The target was prefoldin subunit beta from Methanosarcina acetivorans.

Target sequence: MTSELPPQIQNQIAQLQQVQQQVQALAMQKSQIEAMQKESKMALEELEKLADDAVVYRNVGELVIKTSKEESVSKLKDREETLSLRLQSISRQEERLTTRFKQLQEQIQQALGPKAQ

Starting binder sequence: SNSSGAGGVDTPEERAFARFALRAISLLFSNVKIMEVPAVVKTLRRIQGMIRNGVSKEDIKRALMPHLKKLAKSKSKKIRKSAKKTIDMLNAN

Modelled complex:
Amino acid sequence: MTSELPPQIQNQIAQLQQVQQQVQALAMQKSQIEAMQKESKMALEELEKLADDAVVYRNVGELVIKTSKEESVSKLKDREETLSLRLQSISRQEERLTTRFKQLQEQIQQALGPKAQ
Amino acid sequence: SNSSGAGGVDTPEERAFARFALRAISLLFSNVKIMEVPAVVKTLRRIQGMIRNGVSKEDIKRALMPHLKKLAKSKSKKIRKSAKKTIDMLNAN
């Protein structure tokens, strides 16, 4: 932002830049969650192909821990529900930021004055 | 805003205002996906008005020409027509 006049439009530009940064941050978060959902869905599809008594292993840090198909499916379904709720929250935040962007657009048009026709 | 006699943006304040306006318009067009067609056209007409009011064509080209070229290829006929008119005004002798 510059310190040059006029202060009113300078503030509105700063707010517009802030909204743009927030939209970009949400897009990155959304992309991360969607990738996690894809990974979980693929894992669930593979687990469904296994016998109910199949031995499954999971990584916990440096450890490889024995677990079960049933426990793995349960944990992945819980994760999917959590990720879905986070995406709903992100979607609501995206809607608020879009509304704010449109408000700033109108304010900037008003601050720039009437069109020269 | 309201330059008289000299037919343009002559004062440091008017030039600063023009710079801020161009920066604001550039930010709007960077987010054109969430703008509605009437809002894009309104913004393009404001650029046309800035040209008529003597804002530097070189400053406008530097700030906005990449955006204007993209808008000239818009799926919206209204946006394409207004963007091409704006480009023509910038390139006029």

All structures and outcomes here were predicted by computer, and none was measured in the laboratory.

The first step put valine in place of Arg46, in the binder's second helix, and predicted binding was weaker. The arginine had hydrogen-bonded to the backbone of target Gln109, Leu112 and Gly113 and to the Gln109 side chain. Valine only grazed Leu112 and Gly113, apparently offering too little packing to replace those bonds.

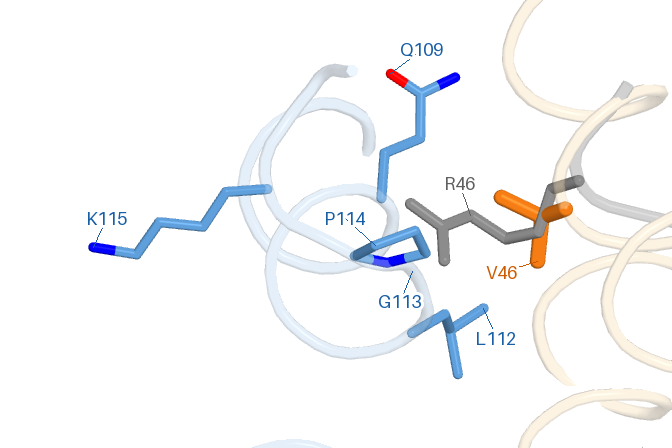
Valine (orange) in place of binder Arg46 (gray), with target residues including Gln109, Leu112 and Gly113 in blue. Each close-up shows one of several predicted models, with close polar atoms joined by dashes; some don't hold up in repeat predictions, and the text doesn't count them.

With methionine in place of Leu28, in the first helix, the binder ranked about the same. The side chain kept target Gln105 but traded Leu16 and Phe101 for Ile108 and Gln109, seemingly an even exchange. The starting sequence remained the working design.

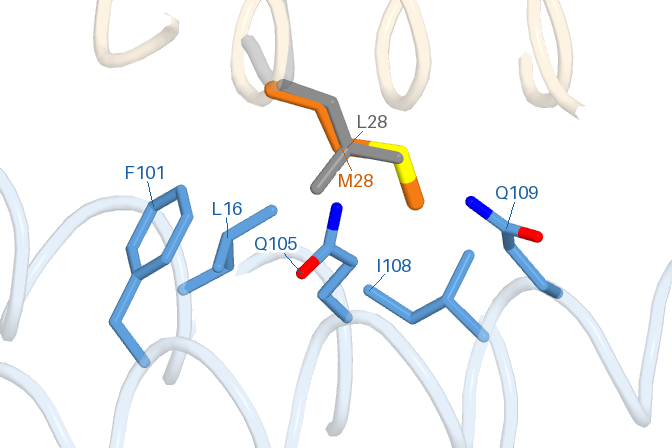
Methionine in place of Leu28, with target Leu16, Phe101, Gln105, Ile108 and Gln109.

Isoleucine in place of the binder's Leu27 ranked worse. Both isomers reached from the first helix to target Leu16 and Gln17, so their contacts did not explain the drop, although binder Met35 lost touch with target Phe101.

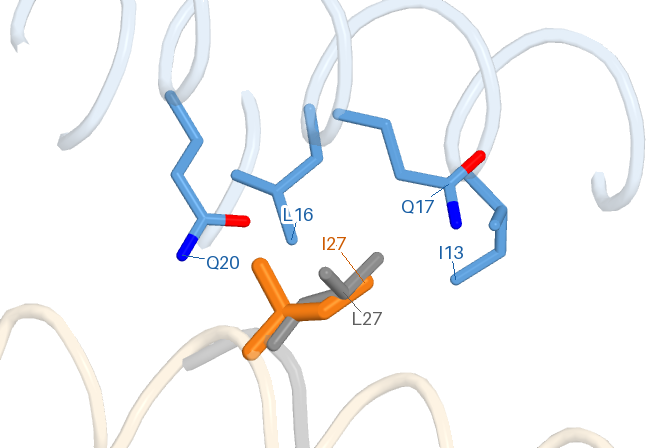
Isoleucine in place of Leu27, near target Leu16 and Gln17.

Phenylalanine in place of Leu28 weakened predicted binding. The ring kept the leucine's target partners and added Ile108 and Gln109, but the salt bridge from binder Glu36 to target Lys102 disappeared, as did packing by binder Met35 and Lys42. The extra bulk may have unsettled neighbouring parts of the interface.

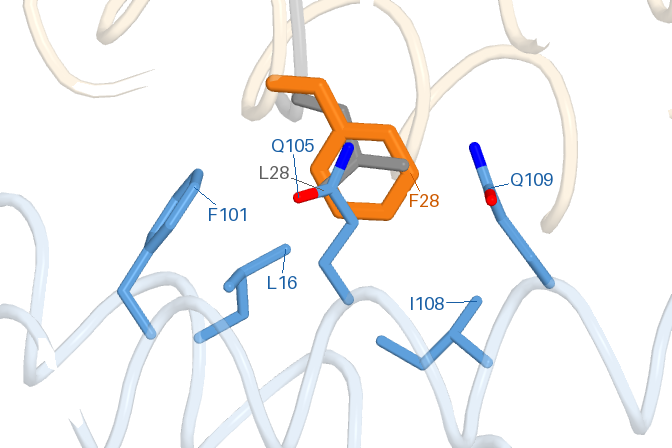
Phenylalanine in place of Leu28, among target Leu16, Phe101, Gln105, Ile108 and Gln109.

Next came histidine in place of Arg19, in the binder's first helix, which left the ranking essentially unchanged. The arginine's salt bridge to target Glu4 was lost and histidine found no lasting partner, suggesting that this charge pair contributed little.

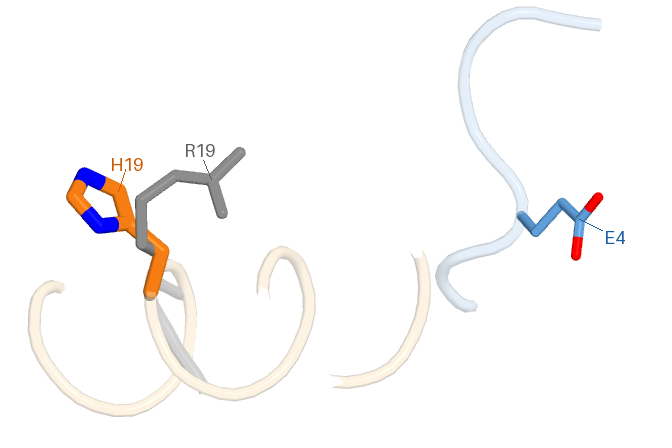
Histidine in place of Arg19, with target Glu4.

Tyrosine in place of Arg46 ranked about level with the working design. Of the arginine's hydrogen bonds, it kept only the link to the backbone of target Leu112, while its ring lay against that residue and Ala116. The packing may have offset the lost polar contacts.

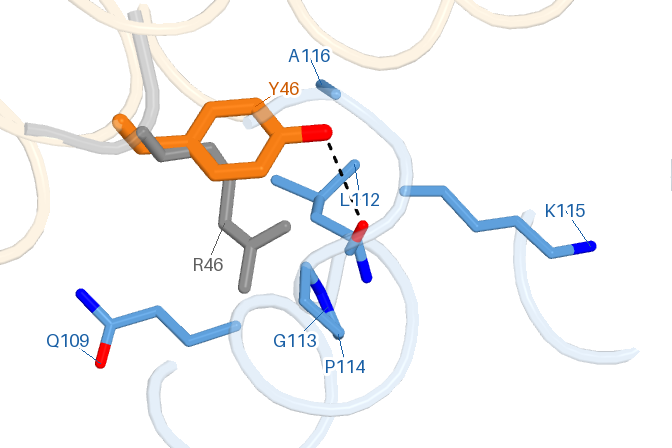
Tyrosine in place of Arg46, near target Gln109, Leu112 and Ala116.

With methionine in place of Ile34, at the end of the binder's first helix, predicted binding was stronger. Isoleucine had touched only target Phe101, whereas methionine also reached Val23 and Thr98. Its longer, flexible chain probably covered this largely nonpolar patch more fully. The mutation entered the working design.

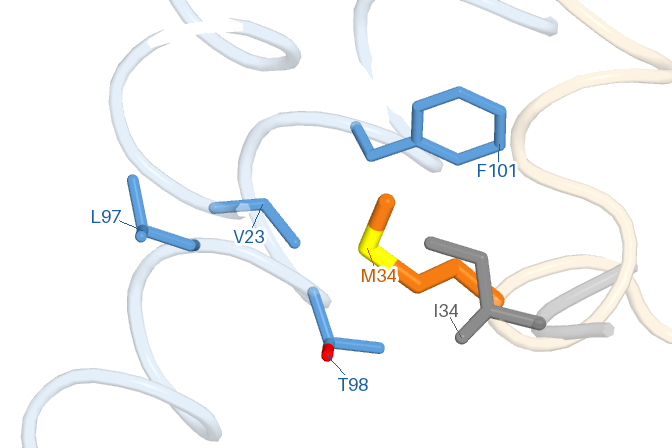
Methionine in place of Ile34, with target Val23, Leu97, Thr98 and Phe101.

On that background, isoleucine in place of Arg46 ranked better and was also kept. It exchanged the arginine's hydrogen bonds for packing against target Gln109, Leu112 and Gly113. Elsewhere, binder Ile25 met target Leu112, and binder Leu28 met target Ile108. One carbon larger than valine, isoleucine plausibly reached a surface that valine had only brushed.

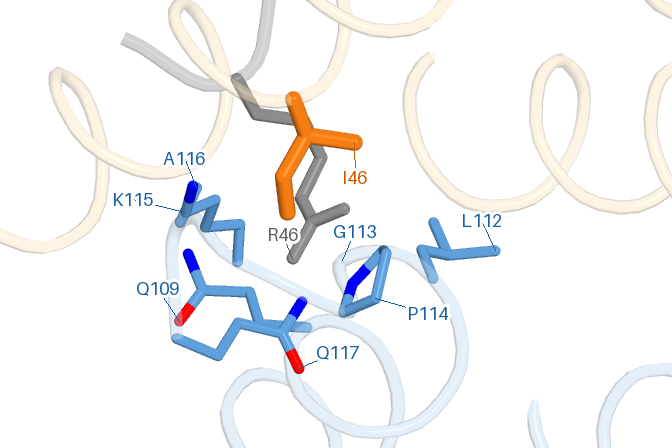
Isoleucine in place of Arg46, beside target Gln109, Leu112 and Gly113.

Glutamate in place of Ala16, in the binder's first helix, made no appreciable difference to predicted binding. Neither residue held a consistent contact with the target, so the new charge probably remained in solvent.

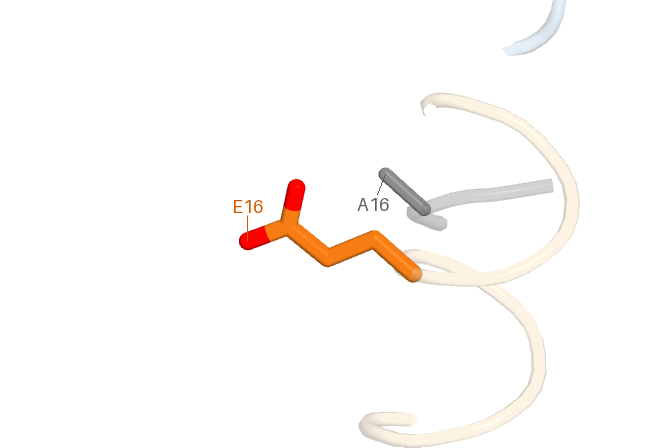
Glutamate in place of Ala16, with no target residue near enough to be drawn.

Serine in place of Leu27 ranked far worse. In the working design, the leucine rested against target Ile13, Leu16 and Gln17. With serine, the binder could not be placed reliably, leaving no new contacts to interpret. A small polar side chain presumably could not supply the hydrophobic packing needed here.

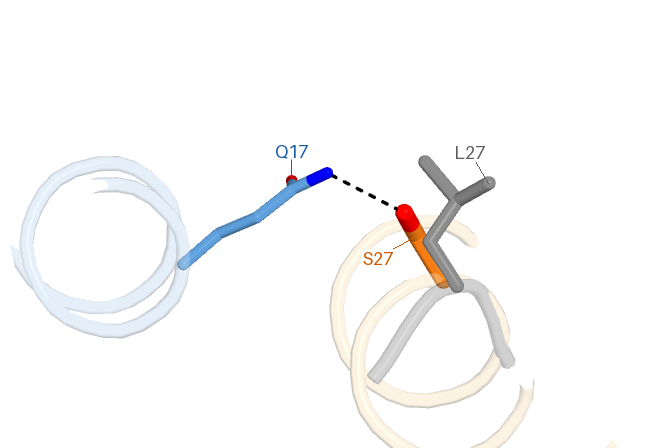
Serine in place of Leu27, near target Gln17, with the previous binder overlaid on the new pose.

The following step returned to isoleucine in place of Leu27, and this time predicted binding held about steady. Isoleucine kept target Leu16 and Gln17 but missed Ile13. The mutations adopted since the earlier attempt may have made the interface more tolerant, though leucine stayed in the working design.

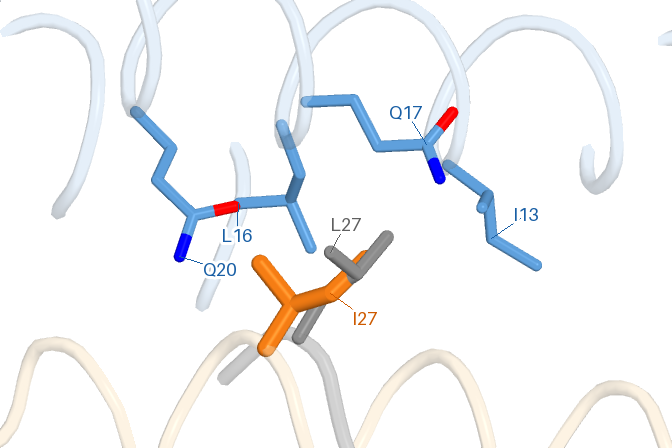
Isoleucine in place of Leu27, with target Ile13, Leu16, Gln17 and Gln20.

Tyrosine in place of Ile46 gave weaker predicted binding. It again touched target Leu112 and hydrogen-bonded to its backbone, but lacked the isoleucine's packing against Gln109 and Gly113. Binder Phe20 also came away from target Ile9, Gln10 and Ile13. A residue that had matched arginine thus fell short of isoleucine.

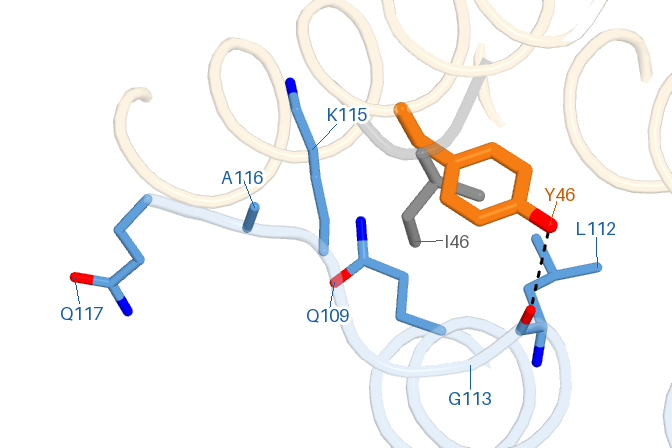
Tyrosine in place of Ile46, near target Gln109, Leu112 and Gly113.

Putting serine in place of Arg45, in the binder's second helix, scarcely moved the ranking. The arginine had no persistent target partner at this stage and serine gained none, which probably explained why size and charge mattered so little.

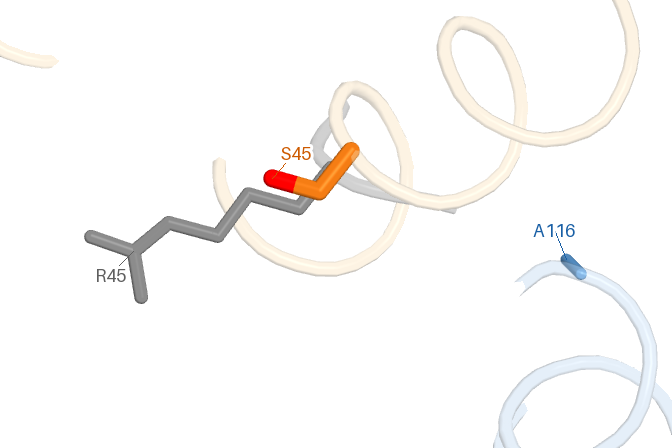
Serine in place of Arg45, with target Ala116.

Histidine in place of Ser30, in the binder's first helix, left predicted binding much as it was. Serine had only skimmed target Gln20, while histidine leaned against it and formed a hydrogen bond. That gain may have been cancelled as binder Met34 lost contact with target Thr98.

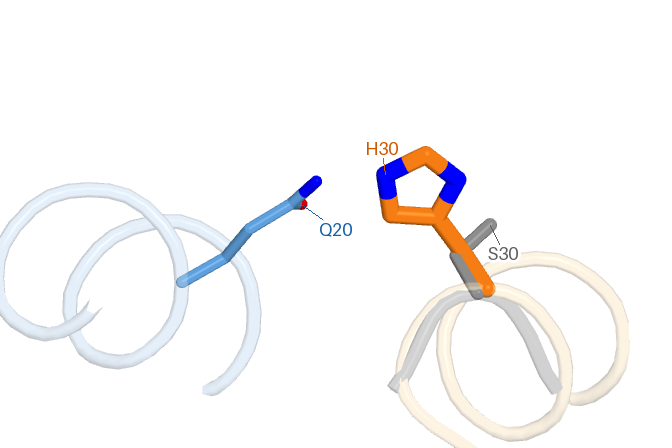
Histidine in place of Ser30, beside target Gln20.

With tyrosine in place of Leu27, predicted binding was far weaker. No trustworthy arrangement of the complex emerged to compare with the leucine's fit against target Ile13, Leu16 and Gln17. Taken with serine and isoleucine, the result suggested a site suited to a medium-sized aliphatic side chain.

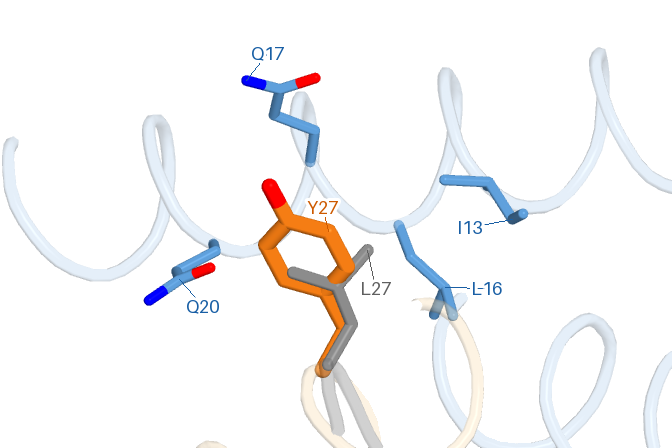
Tyrosine in place of Leu27, with target Ile13, Leu16, Gln17 and Gln20.

Leucine in place of Ala21, in the binder's first helix, ranked much worse. Both residues touched target Leu112, but with leucine present, binder Phe17 lost that same partner, and binder Ala24 and Leu28 lost target Ile108. The larger side chain may have wedged apart helices that alanine allowed to lie close together.

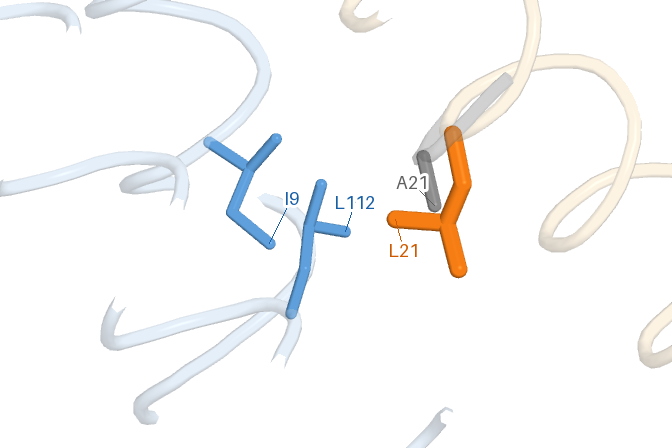
Leucine in place of Ala21, near target Ile9 and Leu112.

One position earlier, leucine in place of Phe20 ranked slightly better and joined the working design. Both side chains lay against target Ile9, Gln10 and Ile13, so the contacts offered no clear reason for the small gain. An aromatic ring appeared unnecessary there.

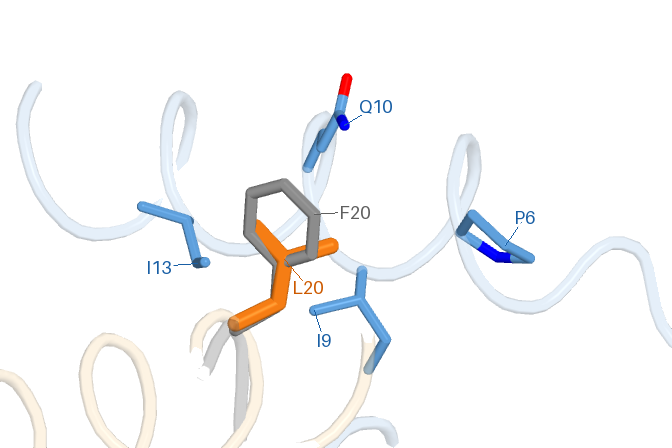
Leucine in place of Phe20, with target Pro6, Ile9, Gln10 and Ile13.

Histidine in place of Ala39, in the binder's second helix, brought no real change in rank. It kept the alanine's backbone hydrogen bond to target Gln109 and added side-chain bonds to Gln105 and Gln109. Such bonds compete with water, which may have limited their value, and alanine was retained.

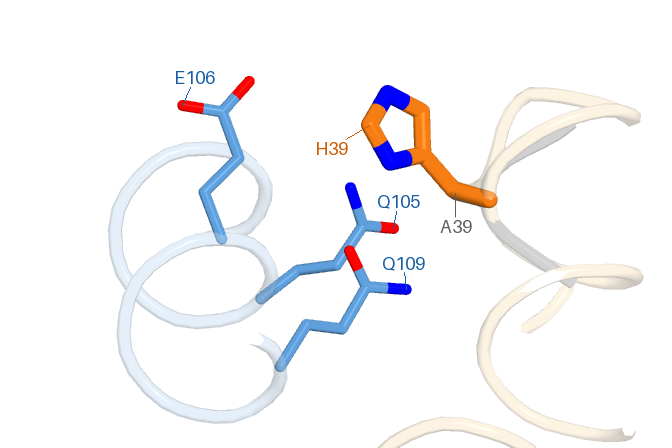
Histidine in place of Ala39, near target Gln105, Glu106 and Gln109.

With glutamate in place of Ala39, predicted binding was likewise about the same. The backbone bond to target Gln109 persisted, and the side chain settled against Gln105. All three residues tried here made that bond, perhaps explaining the position's tolerance.

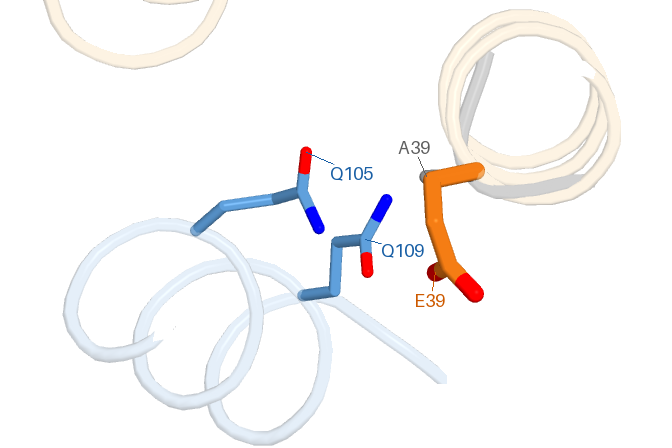
Glutamate in place of Ala39, with target Gln105 and Gln109.

The best design overall carried leucine in place of Phe20, methionine in place of Ile34 and isoleucine in place of Arg46. It ranked far better than the start, and its interface was predicted with moderate confidence.

Final binder sequence: SNSSGAGGVDTPEERAFARLALRAISLLFSNVKMMEVPAVVKTLRIIQGMIRNGVSKEDIKRALMPHLKKLAKSKSKKIRKSAKKTIDMLNAN

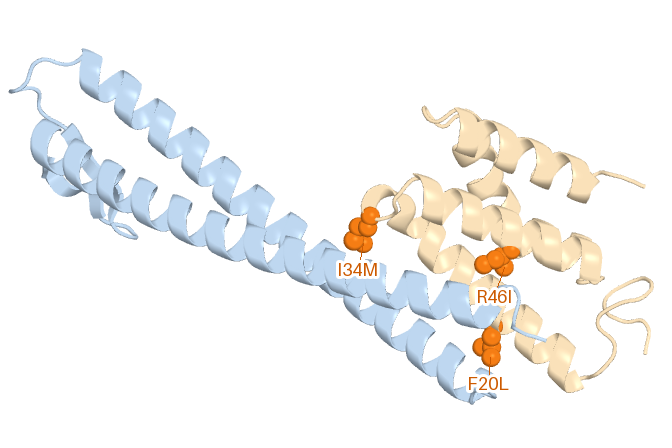
The whole final complex, with the target pale blue, the binder pale orange and the side chains that differ from the start as orange spheres.

Against this target, the predictions favored nonpolar side chains of well-matched size. On the binder's first helix, that meant leucine at position 27 against target Ile13, Leu16 and Gln17, leucine or methionine at 28 near target Gln105, and a small alanine at 21 facing target Leu112. Methionine was preferred at 34, reaching target Val23, Thr98 and Phe101, and leucine had a slight edge at 20. On the second helix, isoleucine did best at 46, against target Gln109, Leu112 and Gly113. Polar links accompanied this packing, with binder Glu36 paired to target Lys102, and binder Thr43 and the Ala39 backbone bonded to target Gln109, though their contributions were not isolated.

The predictions argued most strongly against serine or tyrosine at binder position 27 and leucine at 21. They also disfavored phenylalanine at 28, valine at 46 and, in one background, isoleucine at 27. The polar or charged substitutions at 16, 19, 30, 39 and 45 did little for predicted binding, even when they added hydrogen bonds.